Student: The target is 2-amino-4-hydroxy-6-hydroxymethyldihydropteridine pyrophosphokinase from Flavobacteriales.

Target sequence: MSQHKVVLLLGSNLGDQKKNLLTALDKIKQAGNEIFKVTDFLISDPVEFASSNIFCNIASIIFTHLSPFQLLILVKSIEAEMGRTEDSVITGGYTDRVIDIDIVTFNEIKFISERLKIPHQKHLSEREFSRILLKDFI

Starting nanobody sequence: QLQLVESGGGLVQAGGSLRLSCTASGSALLMGWFRQGPGKEREFVAYIKVIVDNTYYADSVKGRFTISRDNAKNTLYLQMNSLKSEDTAVYYCAASDSFNPGDFDVWGKGTRVTVSS

In silico complex, binder last:
């Protein structure tokens, strides 16, 4: 049975951010995936007028037997489950979230659809916090 | 601010067992146990890398002590078996936001373990 090497980026800016990140990783592990590597927490304070909430990020390497779309369904179900058990209020396009789980790479494939684009271009090229976290993984 | 509270210390006969608990008020990437015996410097006992679940032990306790963690309860455990008088110490829970074991920077107040012969 083949395993796929996947790089995830997780973020939280609502509630207990570190607990949310670790809870999400634990849920991924409990779904039958292997958590191979995890970075240290990266905490971003809001710049003056950019955001009102502290943002915390972590990156992870996992191994999964799931396909890219099956993995997307799993991570979206985890996001929904965690939002339902805490504050589920979401405002506008930019939202405060208990948890975000982005699939950054899946093996070395390109996969482009309306709901999933791999590799995740913004994390790889445009977002400094993502490049800091992913430095040792990619 | 992360707070750590140890419990489970006490008096035990040599050869006996004891389980220490450490409840954390928040999350960390690295959690561990240290101890300080009478007239001695504080020494490493064991640590665990949270979520990844790798464990590491001092040679003096390997095979007798087991570190574990309940993520849901945010609680760290130290199961101490085959206790010796040399294990008498104040045991401290420690934590870090780094996987670097030299970076423990949050400490509990300790729980006393006395092993009588």
């Amino acid at each position: 049975m083949s395993q796929h090497k996947v790089v995830l980026l997780l973020g939280s800016n609502l509630g207990d951010q570190k607990k949310n990140l670790l809870t999400a990783l634990d849920k991924i592990k409990q779904a039958g995936n292997e958590i191979f590597k995890v970075t240290d927490f990266l905490i971003s304070d809001p710049v003056e007028f950019a955001s009102s909430n502290i943002f915390c990020n972590i990156a992870s390497i996992i191994f999964t037997h799931l396909s890219p779309f099956q993995l997307l369904i799993l991570v979206k179900s985890i996001e929904a489950e965690m939002g339902r058990t805490e504050d589920s209020v979401i405002t506008g396009g930019y939202t405060d979230r208990v948890i975000d789980i982005d699939i950054v790479t899946f093996n070395e494939i390109k996969f482009i659809s309306e709901r999933l684009k791999i590799p995740h271009q913004k994390h790889l090229s445009e977002r400094e916090f993502s490049r800091i976290l992913l430095k040792d993984f990619i | 601010q992360l707070q750590l509270v140890e419990s489970g210390g006490g008096l035990v006969q040599a050869g006996g067992s004891l389980r220490l608990s450490c409840t954390a008020s928040g999350s960390a990437l690295l959690m561990g146990w240290f101890r300080q015996g009478p007239g001695k410097e504080r020494e490493f006992v064991a640590y665990i890398k949270v979520i990844v679940d790798n464990t590491y032990y001092a040679d003096s306790v390997k095979g007798r002590f087991t570190i574990s963690r309940d993520n849901a309860k945010n609680t760290l455990y130290l199961q101490m078996n085959s206790l010796k008088s040399e294990d008498t110490a104040v045991y401290y829970c420690a934590a870090s936001d780094s996987f670097n074991p030299g970076d423990f920077d949050v400490w509990g107040k300790g729980t006393r373990v006395t092993v009588s012969s």

Tutor: All structures and binding effects here are computed predictions, not measurements.

Student: What happens when the binder takes Val52Ile and Phe99Trp?

Tutor: The pair is predicted to boost binding, and both edits are kept. Val52 only grazes target Val38, while the longer isoleucine rests against it. Phe99 already contacts Val38 and hydrogen-bonds through its backbone to target Asp40. Tryptophan keeps both contacts, adds packing on target Thr39 and Asp40, and hydrogen-bonds to the backbone of Val38 and Thr39, plausibly using the ring NH that phenylalanine lacks. Binder Asn71 also gains a hydrogen bond to target Asp26. Neither edit can take sole credit.

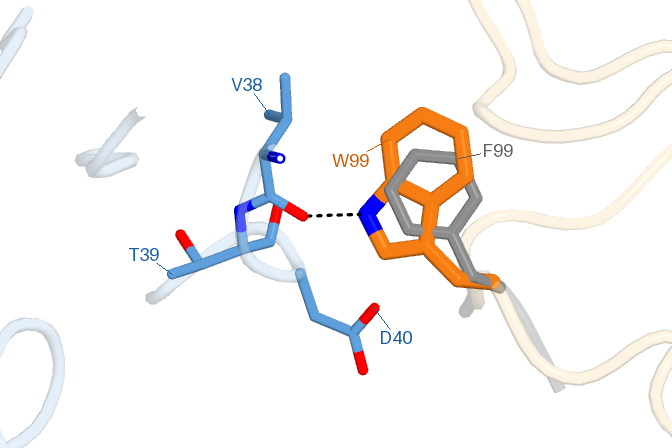
Phe99Trp beside target Val38, Thr39 and Asp40, with the old side chain gray, the new one orange and target residues blue. In every panel, a dashed line is a polar contact in that particular model; the text counts only contacts that most of the models share.

Student: What about adding Ser27Asp and Asp53Glu?

Tutor: They are expected to hurt badly. Binder Ser27 lies against target Lys18, and Asp53 forms a salt bridge with target Lys29, but the variant has no reliable placement on the target. Acids near lysines look reasonable, so these contacts don't explain the loss.

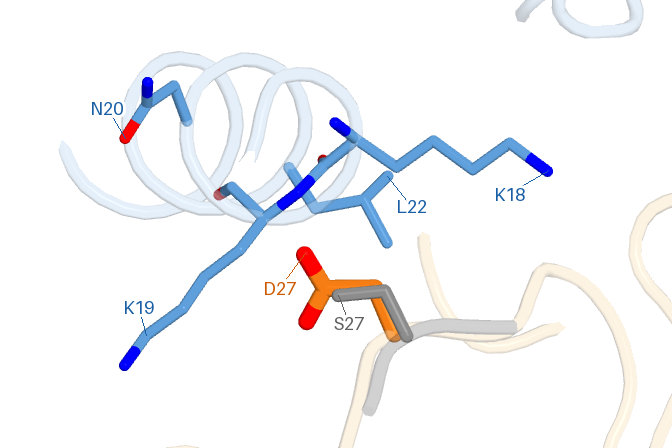
Ser27Asp overlaid on the earlier pose, near target Lys18, Lys19, Asn20 and Leu22.

Student: And Trp99Leu alone?

Tutor: It underperforms severely in silico, with no dependable bound arrangement. Leucine is hydrophobic too, but probably cannot replace tryptophan's broad ring and side-chain hydrogen bonding along target Val38 to Asp40.

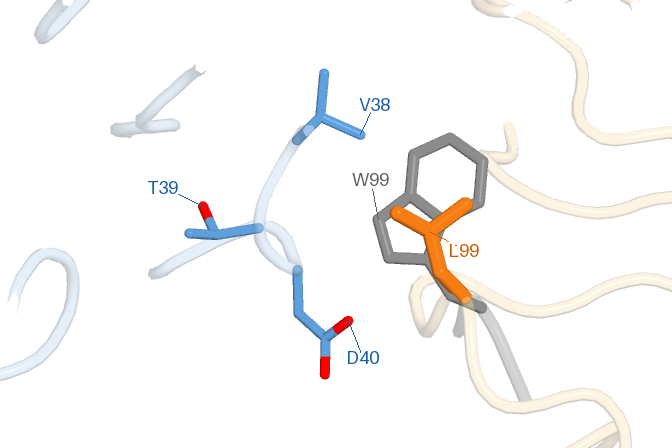
Trp99Leu beside target Val38, Thr39 and Asp40.

Student: How do Ile52Gly and Ser96Ala fare?

Tutor: They are predicted to diminish binding sharply, leaving the binder's position uncertain. Glycine removes the side chain that meets target Val38 and makes the loop more flexible. That is the likelier cause, since binder Ser96 has no persistent target contact, though the edits aren't separated.

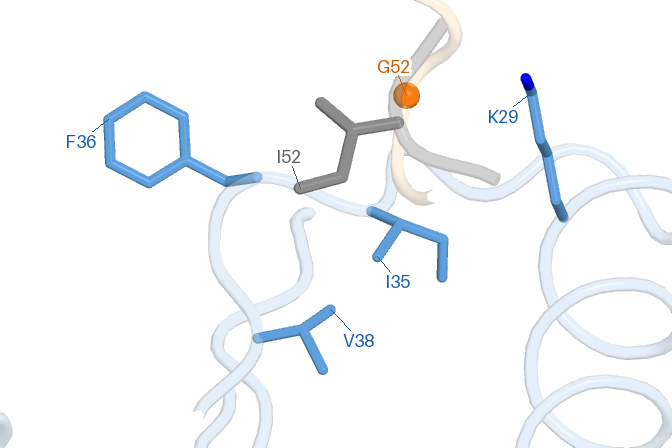
Ile52Gly overlaid on the earlier pose, near target Lys29, Ile35, Phe36 and Val38.

Student: What do Gly102Asp and Asp105Asn do?

Tutor: This variant outperforms the best design so far in silico, so both edits carry forward. Neither position holds a steady contact with the target before or after, and the contacts offer no explanation for the gain.

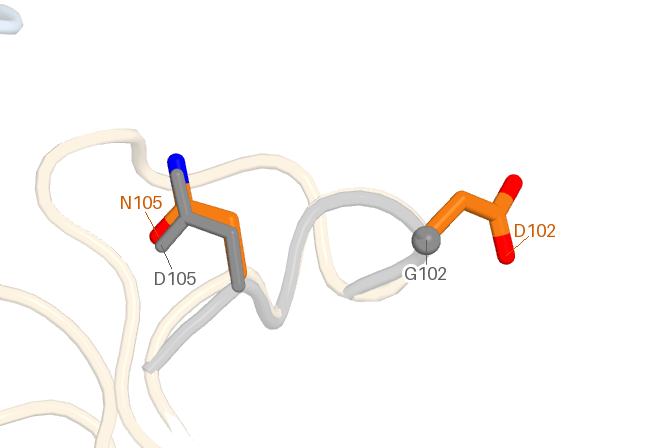
Gly102Asp and Asp105Asn, with no target residue close enough to draw.

Student: Suppose that design takes Ile52Arg.

Tutor: Predicted binding falls steeply, and no clear pose emerges. Isoleucine gives target Val38 a compact nonpolar partner, a role that long, charged arginine presumably fills poorly.

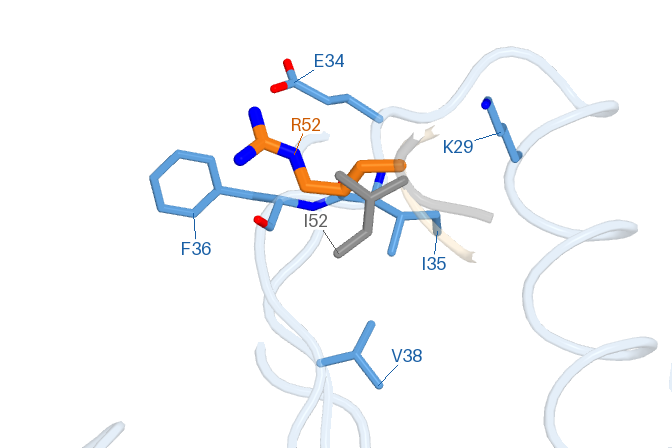
Ile52Arg overlaid on the earlier pose, near target Lys29, Glu34, Ile35, Phe36 and Val38.

Student: What about Ile51Glu with Ser98Tyr?

Tutor: That pair is expected to hurt greatly. Binder Ile51 nestles against target Leu22, Leu25, Asp26 and Ile35, where a helix meets a strand, and its backbone hydrogen-bonds to Lys29. Binder Ser98 merely brushes target Asp40. The variant can't be placed reliably, perhaps because glutamate brings a negative charge to a largely greasy patch beside an aspartate.

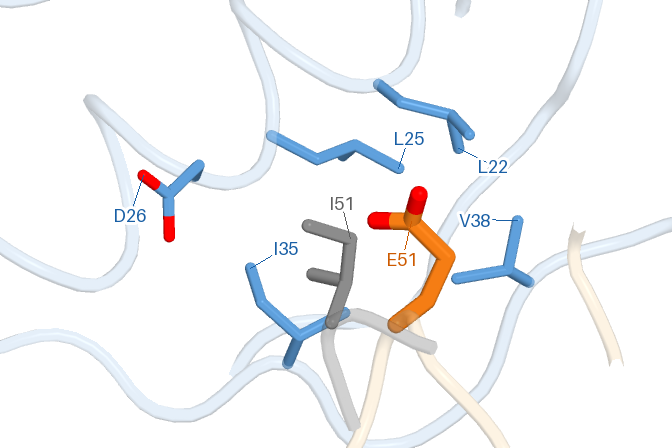
Ile51Glu overlaid on the earlier pose, among target Leu22, Leu25, Asp26, Ile35 and Val38.

Student: And Ile51Glu with Asp97Trp?

Tutor: This also underperforms heavily in silico, without a trustworthy pose. Besides changing Ile51, it removes the acid that forms a salt bridge with target Lys18. The shared glutamate is a suspect in both trials, but neither isolates it.

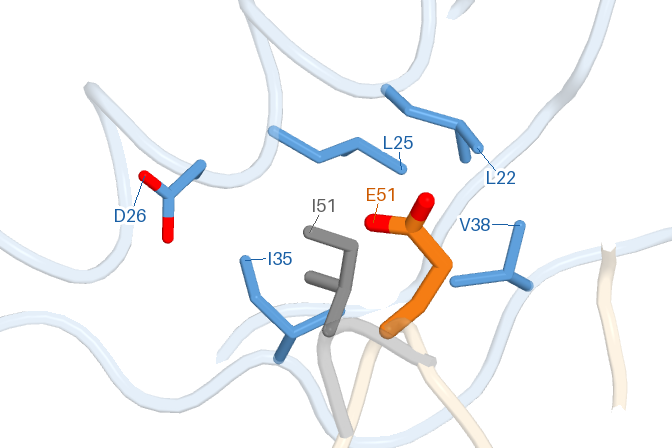
Ile51Glu superimposed on the earlier pose, with target Leu22, Leu25, Asp26, Ile35 and Val38.

Student: How about Leu29Phe and Ile51Arg?

Tutor: Together they are predicted to diminish binding drastically. Binder Leu29 leans on target Phe41, and Ile51 on the patch around target Leu22, but the variant's contacts are unresolved. Arginine may be too long and polar for that patch, or phenylalanine may crowd Phe41.

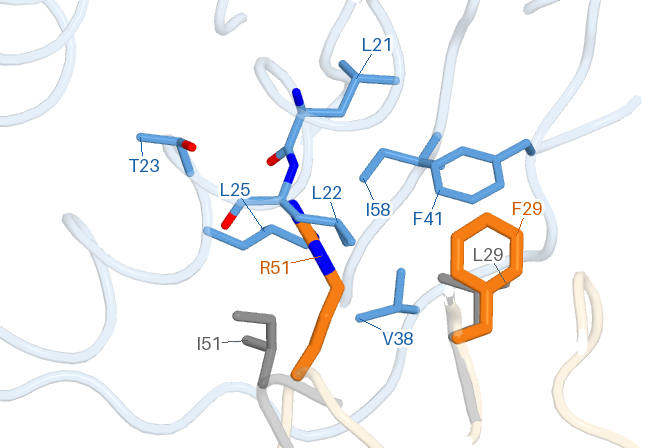
Ile51Arg and Leu29Phe overlaid on the earlier pose, near target Leu22, Leu25, Val38 and Phe41.

Student: What does Ala28Tyr do?

Tutor: It is expected to help, and it joins the best design so far. Alanine and tyrosine alike only skim target Leu22, so although the gain belongs to this edit, the contacts don't show why.

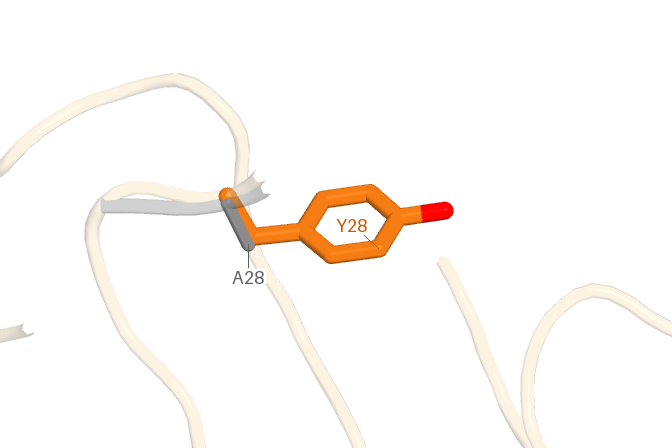
Ala28Tyr, with no target residue near enough to draw.

Student: What comes of Ile51Trp and Ile52Tyr?

Tutor: The variant underperforms by a wide margin in silico and has no settled position. The isoleucines fit against the target's Leu22 patch and Val38, and adjacent aromatic rings may be too bulky to sit the same way.

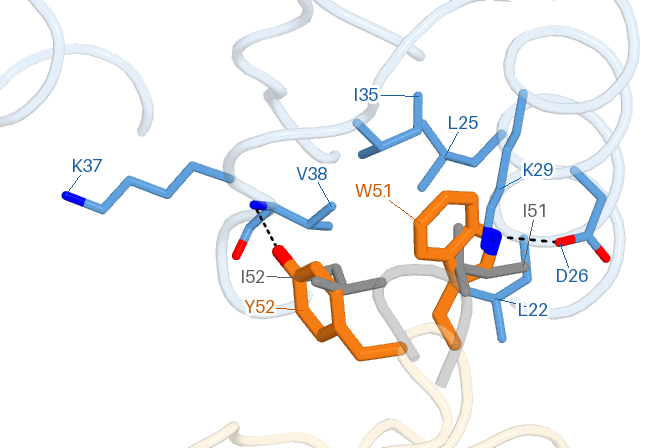
Ile51Trp and Ile52Tyr near target Leu22, Leu25, Asp26, Ile35 and Val38.

Student: And Ile52Phe with Trp99Phe?

Tutor: They are expected to hurt substantially. Phe52 reaches beyond target Val38 to Ile35, Phe36 and Lys37, and binder Leu29 picks up target Asp40. However, binder Ile51 loses its contact with target Asp26. Phe99 still touches Val38 and Thr39 and keeps its backbone bond to Asp40, but gives up tryptophan's packing on Asp40 and its hydrogen bonds to the target backbone. Those losses may outweigh the wider contact at 52, though either edit could be responsible.

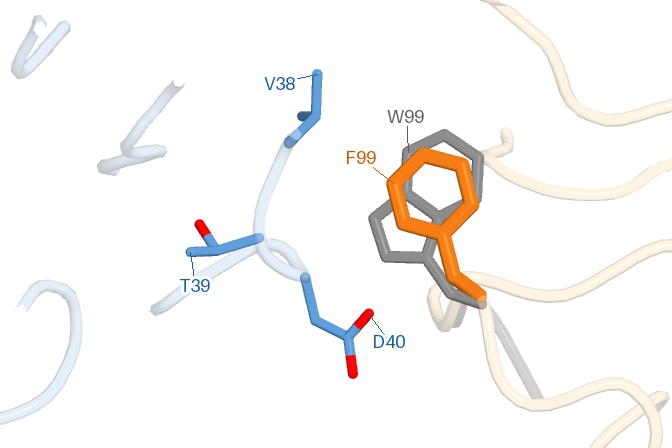
Trp99Phe beside target Val38, Thr39 and Asp40.

Student: What about Ile51Lys and Ile52Tyr?

Tutor: Binding is predicted to diminish greatly, with no convincing bound structure. Lysine might seem a partner for target Asp26, but it would also put a charge where Ile51 meets target Leu22, Leu25 and Ile35. Tyrosine may add crowding near Val38.

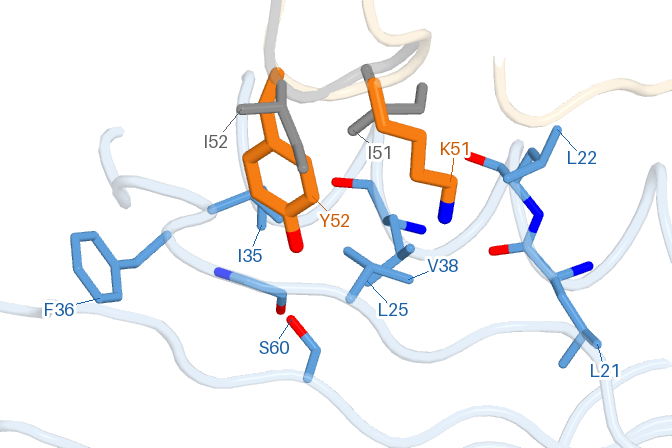
Ile52Tyr and Ile51Lys overlaid on the earlier pose, near target Leu22, Leu25, Ile35 and Val38.

Student: How does Ile52Gly do alongside Asn105Asp?

Tutor: It strongly underperforms in silico, and its placement is uncertain. Binder Asn105 has no lasting target contact, whereas Ile52 sits on target Val38. Losing that packing could explain both Ile52Gly trials, but this one also undoes part of an earlier favorable pair.

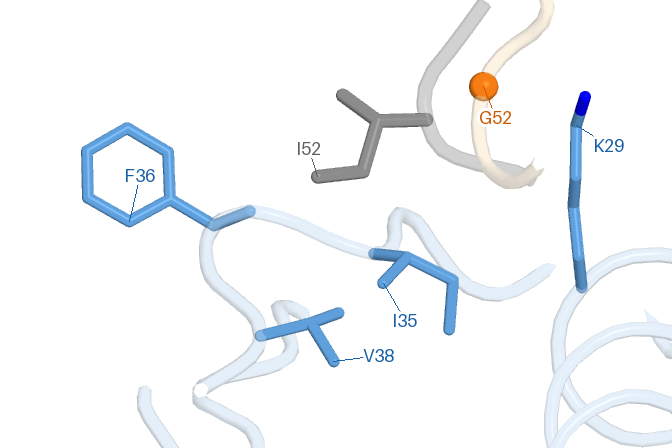
Ile52Gly near target Lys29, Ile35, Phe36 and Val38.

Student: What happens with Asp53Gly?

Tutor: Predicted binding is essentially unchanged, and the edit isn't adopted. The salt bridge to target Lys29 disappears, and glycine makes no regular contact instead. The bridge may contribute little, as is common where water competes for charged groups.

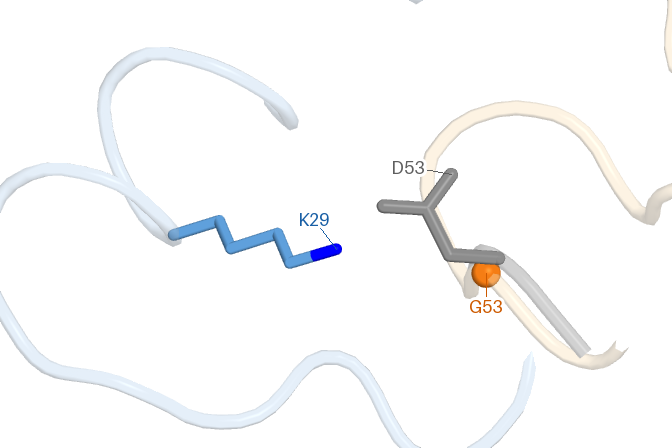
Asp53Gly beside target Lys29.

Student: And Ser27Lys with Leu29Phe?

Tutor: These are expected to hurt a great deal. In the best design so far, Ser27 touches target Lys18 and hydrogen-bonds to the backbone of Lys19, while binder Leu29 meets target Phe41. The variant has no reliable pose. The new lysine could be repelled by the target's lysines, and phenylalanine could again be too large.

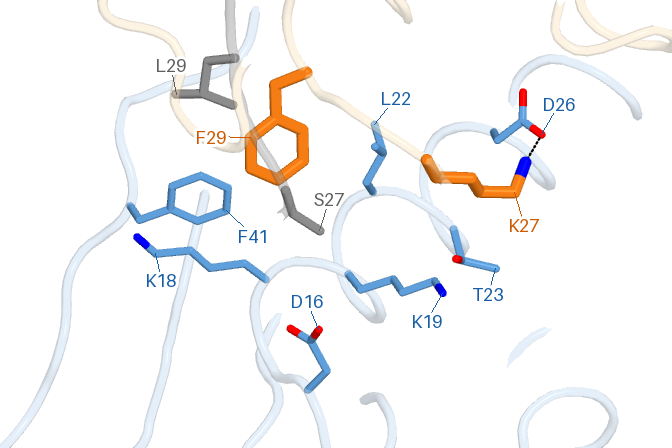
Leu29Phe and Ser27Lys near target Asp16, Lys18, Lys19, Leu22 and Phe41.

Student: What does Ile51Gln do?

Tutor: It underperforms in silico, though less severely than the other variants at 51. Glutamine keeps the contacts with target Leu25 and Asp26 and the backbone bond to Lys29. It adds hydrogen bonds to Lys29 and the backbone of Leu22, and binder Ile52 gains contact with target Lys37. Yet the packing on Leu22 and Ile35 is lost, suggesting that nonpolar fit matters more here than extra hydrogen bonds.

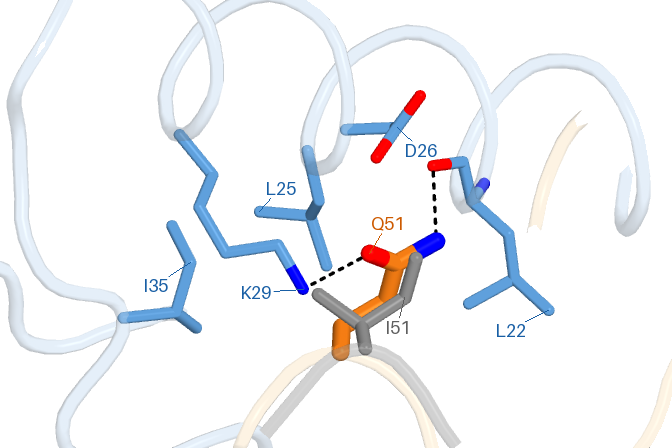
Ile51Gln among target Leu22, Leu25, Asp26, Lys29 and Ile35.

Student: Which design is best overall?

Tutor: The one carrying Ala28Tyr, Val52Ile, Phe99Trp, Gly102Asp and Asp105Asn. It far outperforms the start in silico, and its interface is predicted with confidence.

Final sequence: QLQLVESGGGLVQAGGSLRLSCTASGSYLLMGWFRQGPGKEREFVAYIKVIIDNTYYADSVKGRFTISRDNAKNTLYLQMNSLKSEDTAVYYCAASDSWNPDDFNVWGKGTRVTVSS

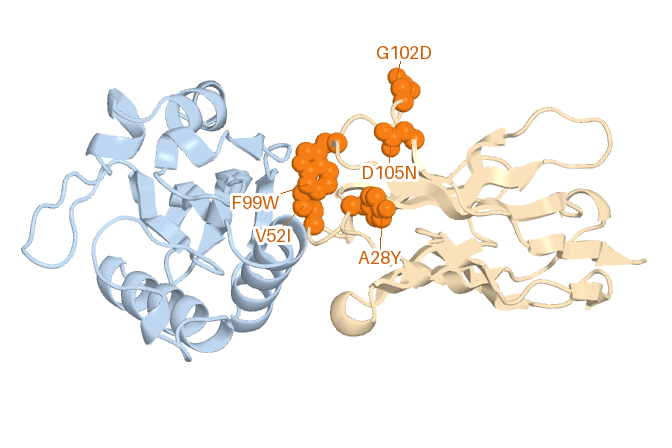
The final complex, with the target pale blue, the binder pale orange and side chains that differ from the start as orange spheres.

Student: So what does this target want from a binder?

Tutor: The predictions favor medium-sized, branched nonpolar side chains at binder positions 51 and 52, with Ile51 on target Leu22, Leu25 and Ile35, and Ile52 on Val38. At 99 they favor tryptophan, which both covers target Val38 to Asp40 and hydrogen-bonds to the backbone there.

Around that core, the modelled binder sets small, polar Ser27 by target Lys18 and Lys19, Leu29 on target Phe41, Asn71 at target Asp26, and acidic Asp97 against target Lys18. The salt bridge from binder Asp53 appears dispensable. Tyr28 and the pairing of Asp102 with Asn105 are favored in the binder without an evident reason in the contacts.

The predictions argue against glutamine at 51, arginine at 52 and leucine at 99. They also disfavor charged residues at 27 or 51, aromatic rings at 29, 51 or 52, and glycine at 52, though that evidence comes only from paired edits.